Target, an acyl carrier protein from Streptomyces: MSRTEKIQQYIEERFLVEFGGDLDADTDLFKAGVIDSFGYIQLMNFLEDEFAFQMDEADILTDVFVSLSSIDDFVARKLAEPNPR

Starting binder, a nanobody (VHH): EVQLVESGGGLVQAGGSLRLSCAASGFTVSDSSMGWYRQAPGKQRVVVASINPRGSTYYSNSVKGRFTISRDNAKNTVYLQMNSLKPEDTAVYYCAKDSLIDDGDRLIIYFYWGQGTQVTVSS

Backbone model:
Amino acid sequence: MSRTEKIQQYIEERFLVEFGGDLDADTDLFKAGVIDSFGYIQLMNFLEDEFAFQMDEADILTDVFVSLSSIDDFVARKLAEPNPR
Amino acid sequence: EVQLVESGGGLVQAGGSLRLSCAASGFTVSDSSMGWYRQAPGKQRVVVASINPRGSTYYSNSVKGRFTISRDNAKNTVYLQMNSLKPEDTAVYYCAKDSLIDDGDRLIIYFYWGQGTQVTVSS
């Protein structure tokens, strides 16, 4: 599965939703009621484990990625870093 | 002023049970997502369980089936019932409340934390 497909599948399974209907890649998942703060942390932990990078939790809490597309872009940037932390 | 006060920690033998309490003031627990984190010595603080305003719950795989998060809205209190305790559950347990801050440019998640309560599980 592609990076985007893995992220999408996690969100759909964990939060019991389906993209392609009312949700698209740019939908704000917090405003849509799909995800909350603890769910966001769990999603971020999933990303670290699945894609083998480290993140600064404080940084992601101060500029929250609210959509599938912004989450995917964040992961892409982390994987392009020469020394992930 | 938001305040979270944990209690119920202590020393317990493996296989035993403890119930942690988180008394909240300054807000209504049913209006926020609430959770329990734990931090073992030398490890990162990790989520254990959470409950959202709708009553939906989440558990980490390591505690699923053994721990139960709940709340008593009349007492404004969140609980973590911990059964079948293992030495691996030894940690400081923290109650947490979220707050979402939208400053017009970005969304910020801020967690309010309690002081923590020590749980020690001996073999």

The site combines helical target residues, including F30, S37, F38, Y40, I41, L61 and T62, with loop residues such as D36, V64 and V66. The nanobody's CDR3 lies across this largely nonpolar surface, while side chains from its framework and all three CDRs gather around target F38. Numbering is sequential along each chain and follows no antibody scheme.

All structures and effects on binding described here are computed, not measured. Each variant makes one or more substitutions in the reference, meaning the best binder design so far, and is compared with it.

What does L100W do in CDR3, where the leucine rests against target F30?

Result: The variant underperforms in silico. Tryptophan still meets F30, while binder D98 reaches target F38 and binder D102 forms a salt bridge with target K31. D102 also comes close to the like-charged target D28, so the larger ring may shift the loop unfavorably.

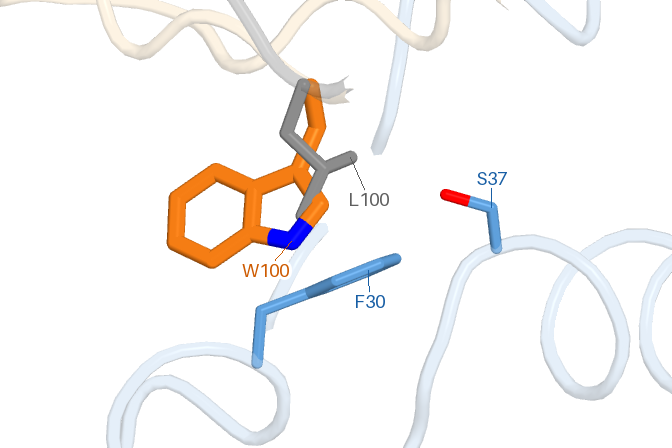
L100W is shown with the old side chain in gray, the new one in orange, and target F30 and S37 in blue. Throughout, dashed lines are the polar contacts of just the one model drawn; the text counts only contacts that most of the models share.

S33 in CDR1 hydrogen-bonds to target D36 and touches target F38. How does S33W fare?

Result: It is a far poorer predicted binder and cannot be placed reliably on the target. Tryptophan removes the serine hydroxyl and is probably too bulky for this space.

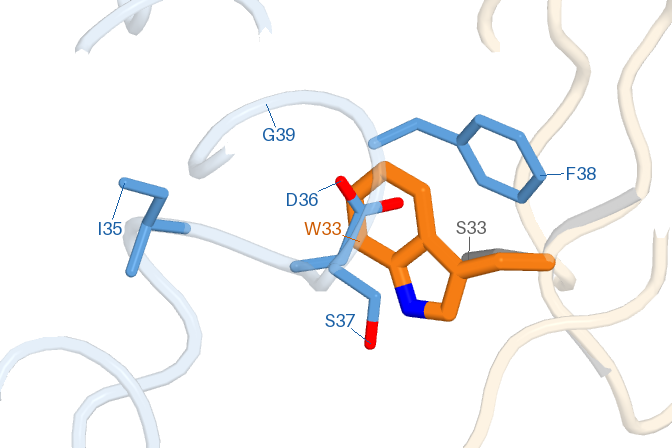
S33W, overlaid on the earlier design's pose, appears with target I35, D36, S37, F38 and G39.

What follows from D98S, which shortens a CDR3 aspartate that lies against target S37 and hydrogen-bonds to it?

Result: Binding is predicted to be much weaker, and the binding geometry becomes uncertain. Serine can form hydrogen bonds too, but may lack the reach to replace the carboxylate.

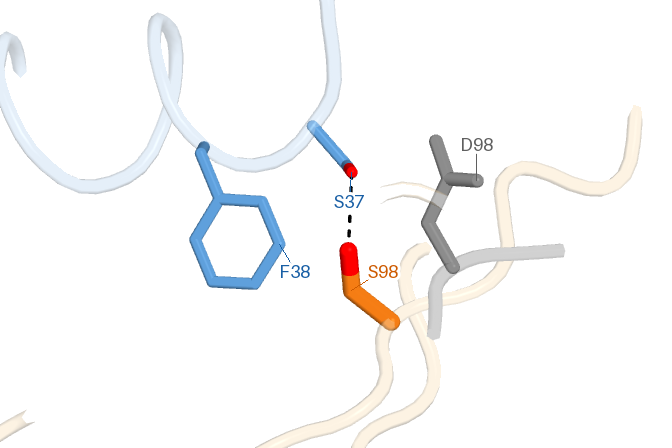
D98S is drawn beside target S37 and F38.

R106 in CDR3 donates a hydrogen bond to the backbone of target T62. What happens with R106A?

Result: The variant performs about the same in silico, and the reference keeps its arginine. Alanine only grazes target D63, which suggests that the lost hydrogen bond contributes little.

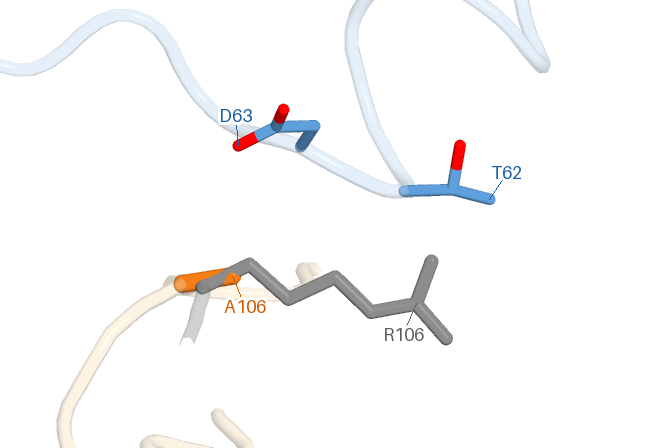
R106A appears with target T62 and D63.

How does I108Y affect the design, given that this CDR3 isoleucine leans on target T62?

Result: It underperforms by a wide margin in silico. No dependable arrangement emerges, so contacts cannot explain the loss, though a long aromatic side chain may fit poorly here.

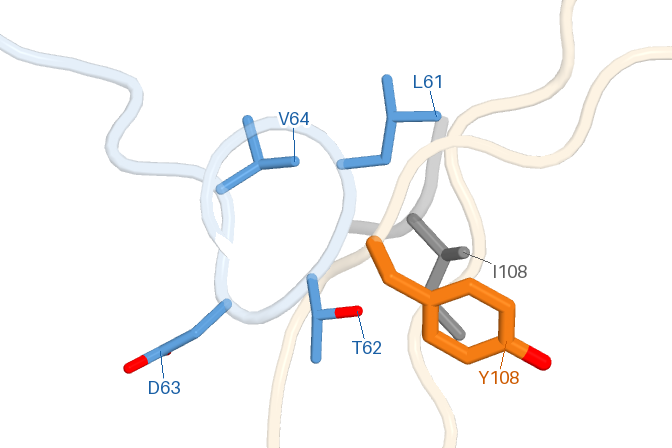
Target L61, T62, D63 and V64 are shown around I108Y.

I109 in CDR3 contacts target F30, S37, Y40, L61 and V64, and shares a backbone hydrogen bond with L61. What is the effect of I109V?

Result: The variant is predicted to bind far more weakly, with no well-defined placement. Valine is just one carbon smaller, so this mostly hydrophobic patch may need to be filled precisely.

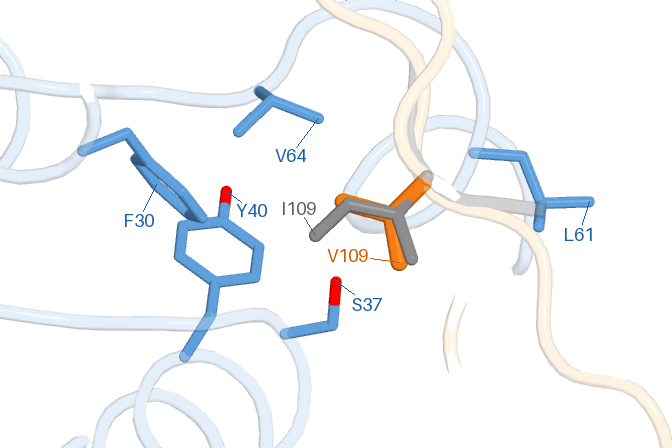
I109V is shown among target F30, S37, Y40, L61 and V64.

What about D102Y, at a CDR3 aspartate with no consistent target contact?

Result: This variant outperforms the starting design in silico and becomes the reference. Tyrosine lies against target K31. Its ring plausibly covers the lysine's hydrocarbon stem, and removing a negative charge near target D28 may also help.

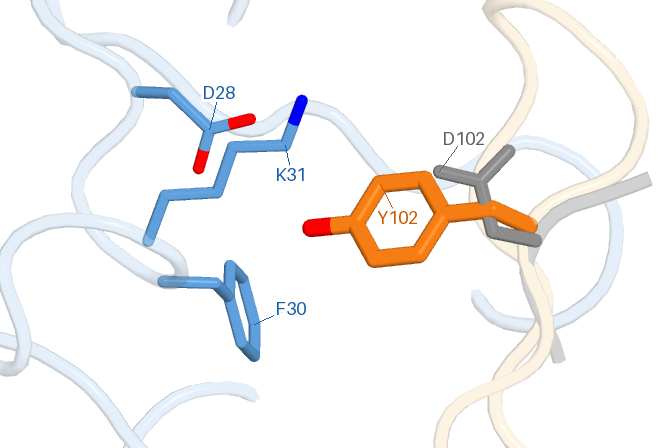
D102Y is drawn with target D28, F30 and K31.

L107 in CDR3 touches target F30, V64 and V66, and its backbone hydrogen-bonds to that of V64. How does L107F compare?

Result: It is a much poorer predicted binder. Phenylalanine keeps the backbone bond and both valine contacts but loses F30. Binder I109 also parts from F30, and binder A96 from target F38, suggesting that the rigid ring pushes CDR3 out of position.

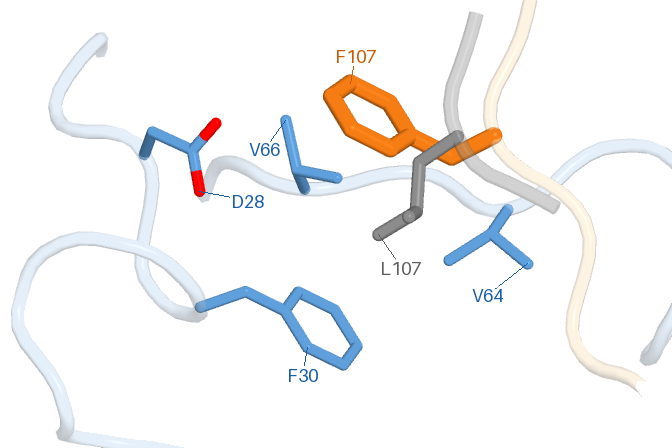
L107F appears beside target D28, F30, V64 and V66.

What does A96V do at the base of CDR3, where alanine touches target F38?

Result: Tighter binding is predicted, and A96V joins D102Y in the reference. Valine keeps the F38 contact, and binder N52 gains a hydrogen bond to target D36. The two extra methyl groups probably fill spare room beside the aromatic ring.

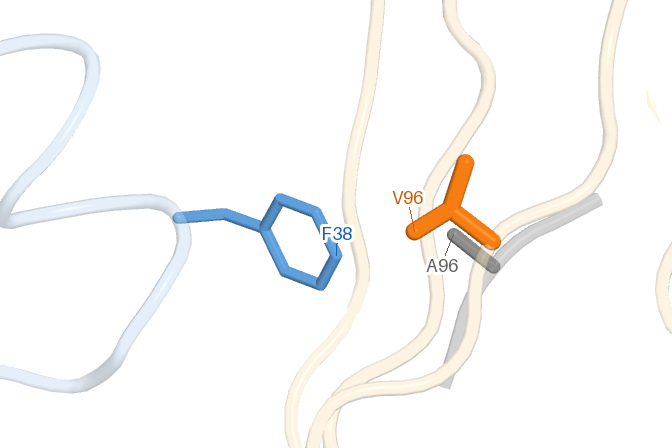
A96V is shown next to target F38.

In the reference, Y58 in CDR2 lies against target R14 and F15, and binder Y102 against target K31. What comes of Y58K+Y102T?

Result: The pair underperforms heavily in silico and yields no trustworthy model of the complex. Losing two aromatic surfaces may be costly, as may placing lysine near the positive R14, but the effects cannot be separated.

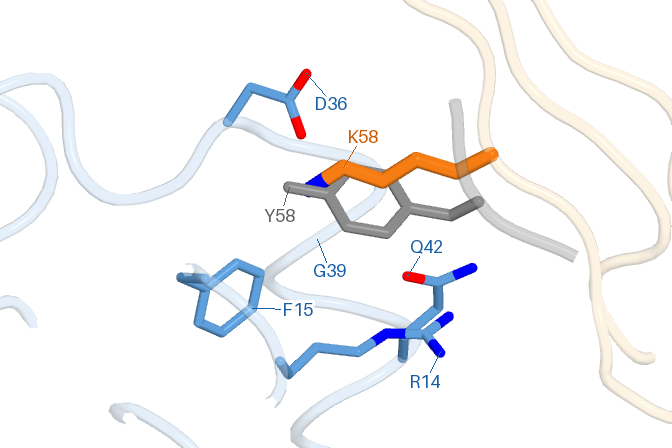
Y58K is drawn with target R14, F15, D36, G39 and Q42.

F111 in CDR3 spans target S37, F38, I41 and L61. How does the design respond to F111T?

Result: It is predicted to bind much more weakly. Threonine merely brushes S37. Binder S33 replaces N52 as hydrogen-bond partner to target D36, and binder V47 meets F38, but these changes apparently cannot make up for the ring's broad hydrophobic coverage.

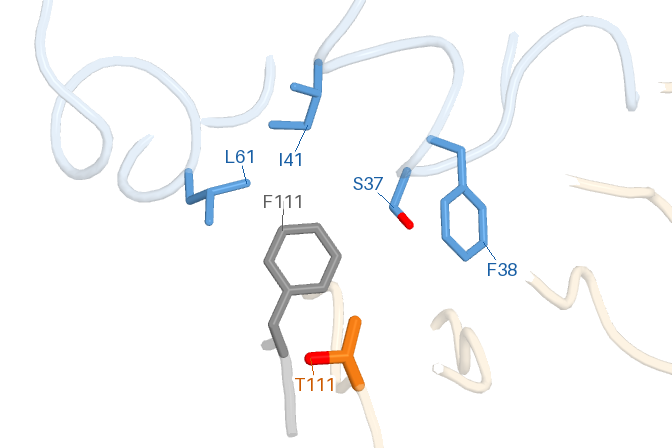
Target S37, F38, I41 and L61 accompany F111T.

What happens when V96D puts a carboxylate where the binder's valine meets target F38?

Result: The variant is a far poorer predicted binder. Aspartate still touches F38, but among other shifts, the hydrogen bond to target D36 passes from binder N52 to S33, and binder I109 loses target F30. Burying a charge against a nonpolar ring is the likely cost.

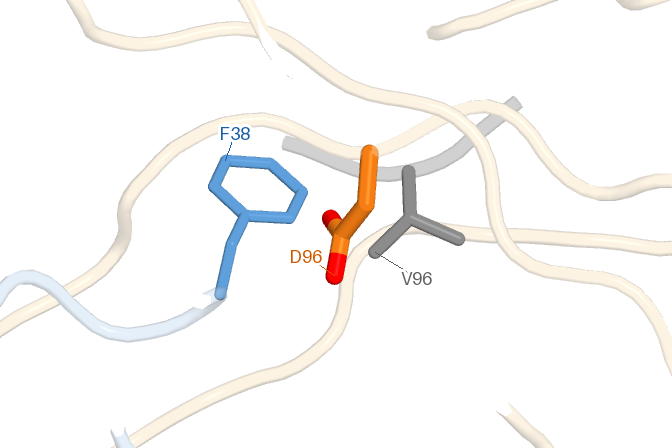
V96D appears alongside target F38.

S50 in CDR2 also borders target F38. What does S50H bring?

Result: In silico, it underperforms the reference greatly. Histidine maintains the F38 contact, but the hydrogen bond from binder N52 to target D36 disappears. The larger side chain may crowd this part of the interface.

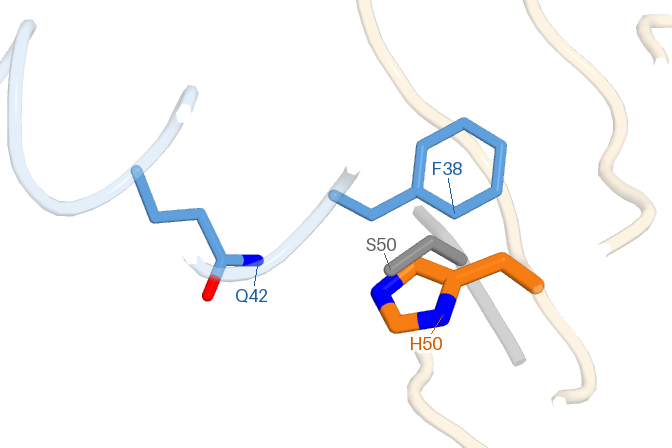
S50H is shown with target F38 and Q42.

How does S33L+L107F fare, when binder S33 touches target F38 and binder L107 sits against target F30, V64 and V66?

Result: Far weaker binding is predicted, and the nanobody's position is unresolved. L107F was already damaging alone in an earlier reference, so the pair says little about leucine at position 33.

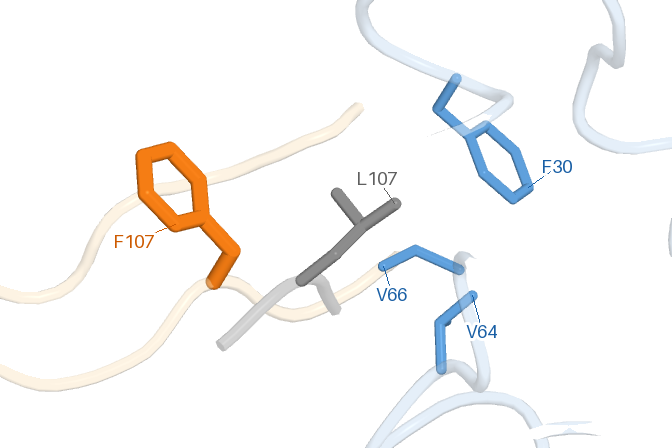
L107F, with the variant superimposed on the earlier design's pose, is drawn beside target F30, V64 and V66.

What is the effect of I109E, which changes the binder's isoleucine amid target F30, S37, Y40, L61 and V64 to glutamate?

Result: It is a much poorer predicted binder, with no reliable docking arrangement. Glutamate would probably have to shed its water without finding a compensating positive charge.

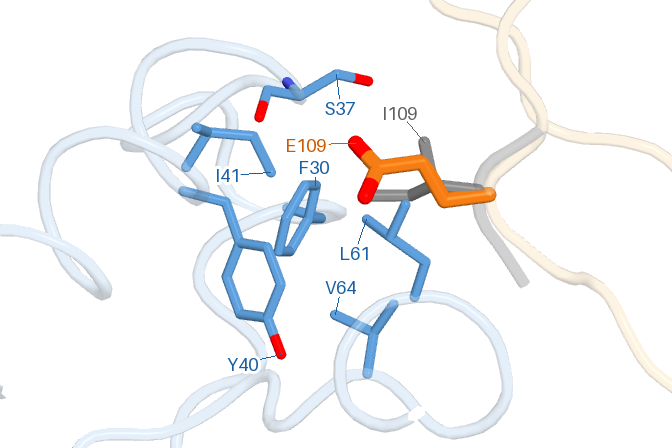
I109E, placed on the earlier design's pose, appears with target F30, S37, Y40, I41, L61 and V64.

Binder S50 contacts target F38, while binder L100 now only skims target F30 and S37. What does S50G+L100I do?

Result: The pair is a better predicted binder, and both substitutions enter the reference. G50 makes only faint contact with F38, as does I100 with S37. In the binder's framework, Y37 leaves F38 and hydrogen-bonds to target E57, while V47 settles against F38. Binder F111 loses target S37. Removing the serine side chain may let the framework reseat, but neither substitution is tested alone.

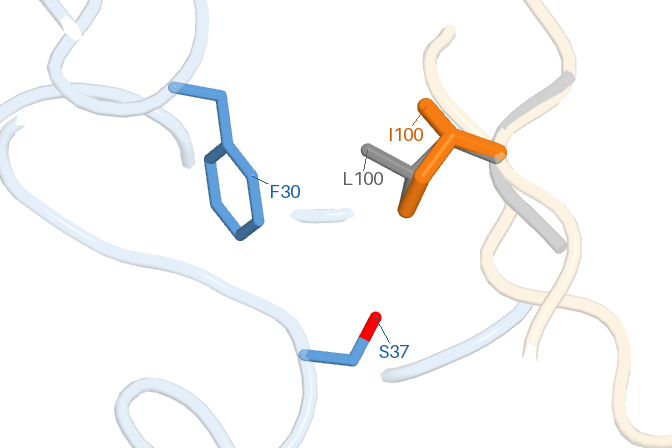
L100I is shown near target F30 and S37.

How does the neutral amide of I109Q do in place of the isoleucine that meets target F30, S37, Y40, L61 and V64?

Result: The variant underperforms severely in silico and has no convincing placement. Since glutamine and valine are both uncharged, avoiding charge appears insufficient here, and shape and hydrophobicity probably matter too.

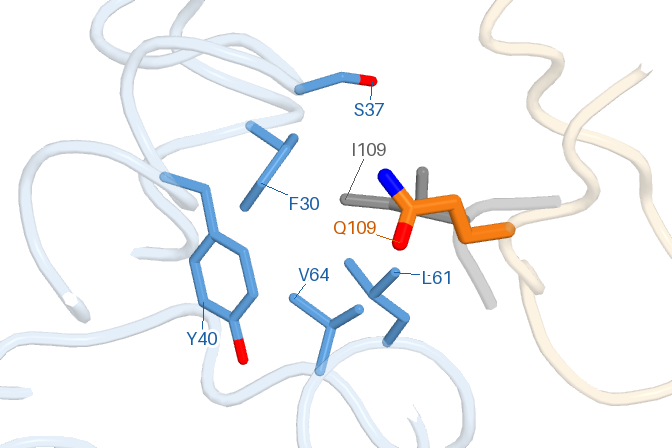
I109Q is overlaid on the earlier design's pose, with target F30, S37, Y40, L61 and V64.

What does I108T change, where the binder's isoleucine rests on target T62?

Result: It is predicted to bind more weakly. Threonine keeps the contact and adds a hydrogen bond to the T62 backbone, so the contacts alone do not explain the drop. It retains isoleucine's branching with less nonpolar surface, which may be why it costs something, though less than tyrosine.

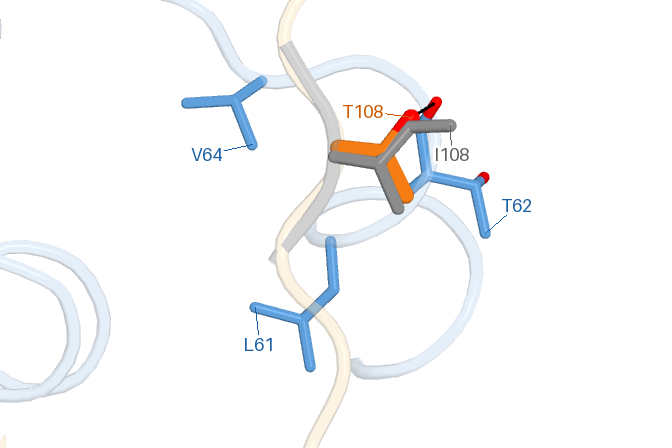
I108T is drawn with target L61, T62 and V64.

I109L swaps isoleucine for its isomer at the binder position facing target F30, S37, Y40, L61 and V64. How does it compare?

Result: Leucine makes a far poorer predicted binder. It retains S37, L61 and the backbone hydrogen bond but loses F30, Y40 and V64. Elsewhere, binder I100 gains target F30, and binder Y37 lies less closely against target E57. With size and hydrophobicity nearly unchanged, the position of the branch seems decisive.

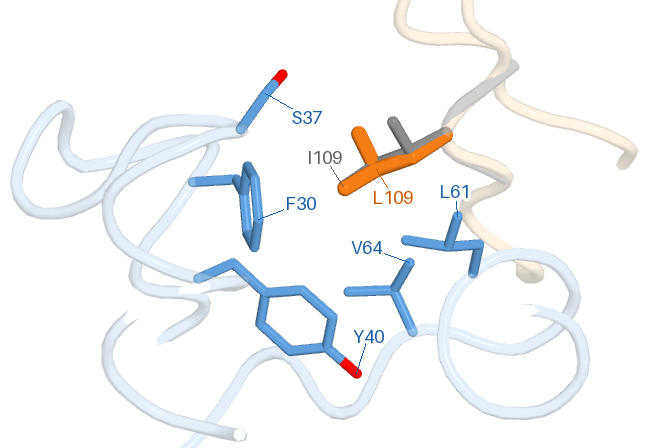
I109L appears among target F30, S37, Y40, L61 and V64.

The best design of the series carries S50G+A96V+L100I+D102Y and is predicted to bind far more tightly than the start, with a confidently modelled interface. Its sequence is: EVQLVESGGGLVQAGGSLRLSCAASGFTVSDSSMGWYRQAPGKQRVVVAGINPRGSTYYSNSVKGRFTISRDNAKNTVYLQMNSLKPEDTAVYYCVKDSIIYDGDRLIIYFYWGQGTQVTVSS

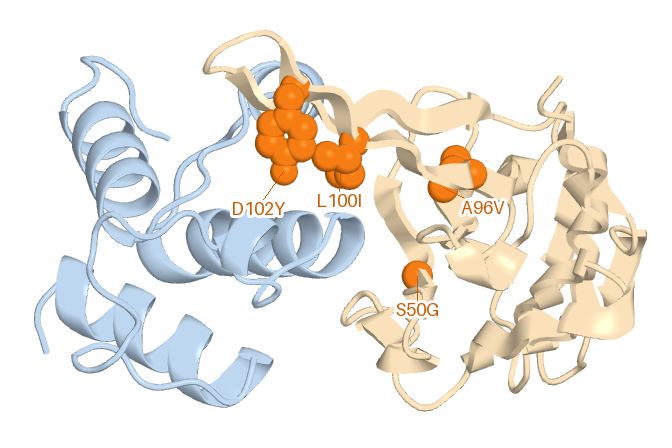
The whole final complex shows the target in pale blue and the binder in pale orange, with side chains that differ from the start as orange spheres.

What does this target want from a binder? The predictions favor a closely fitted hydrophobic CDR3. Binder L107 and I109 form backbone hydrogen bonds with target V64 and L61 and together cover target F30, while binder F111 covers target F38, I41 and L61. Isoleucine is preferred at 108 and over every alternative tried at 109. Tyrosine suits position 102, beside target K31, whereas the binder's R106 side chain appears dispensable.

Around target F38, the predictions favor compact binder residues: valine at 96, serine at 33, and glycine at 50, the last tested only together with isoleucine at 100. Hydrogen bonds border this core, from binder D98 to target S37, binder N52 and Y58 to target D36, and binder Y37 to target E57.

The modelled results argue against large rings at binder positions 33, 50, 100, 107 and 108, negative charge at 96, polar side chains at 109, and smaller residues at 98 or 111. At 109, even conservative substitutions are predicted to weaken binding greatly.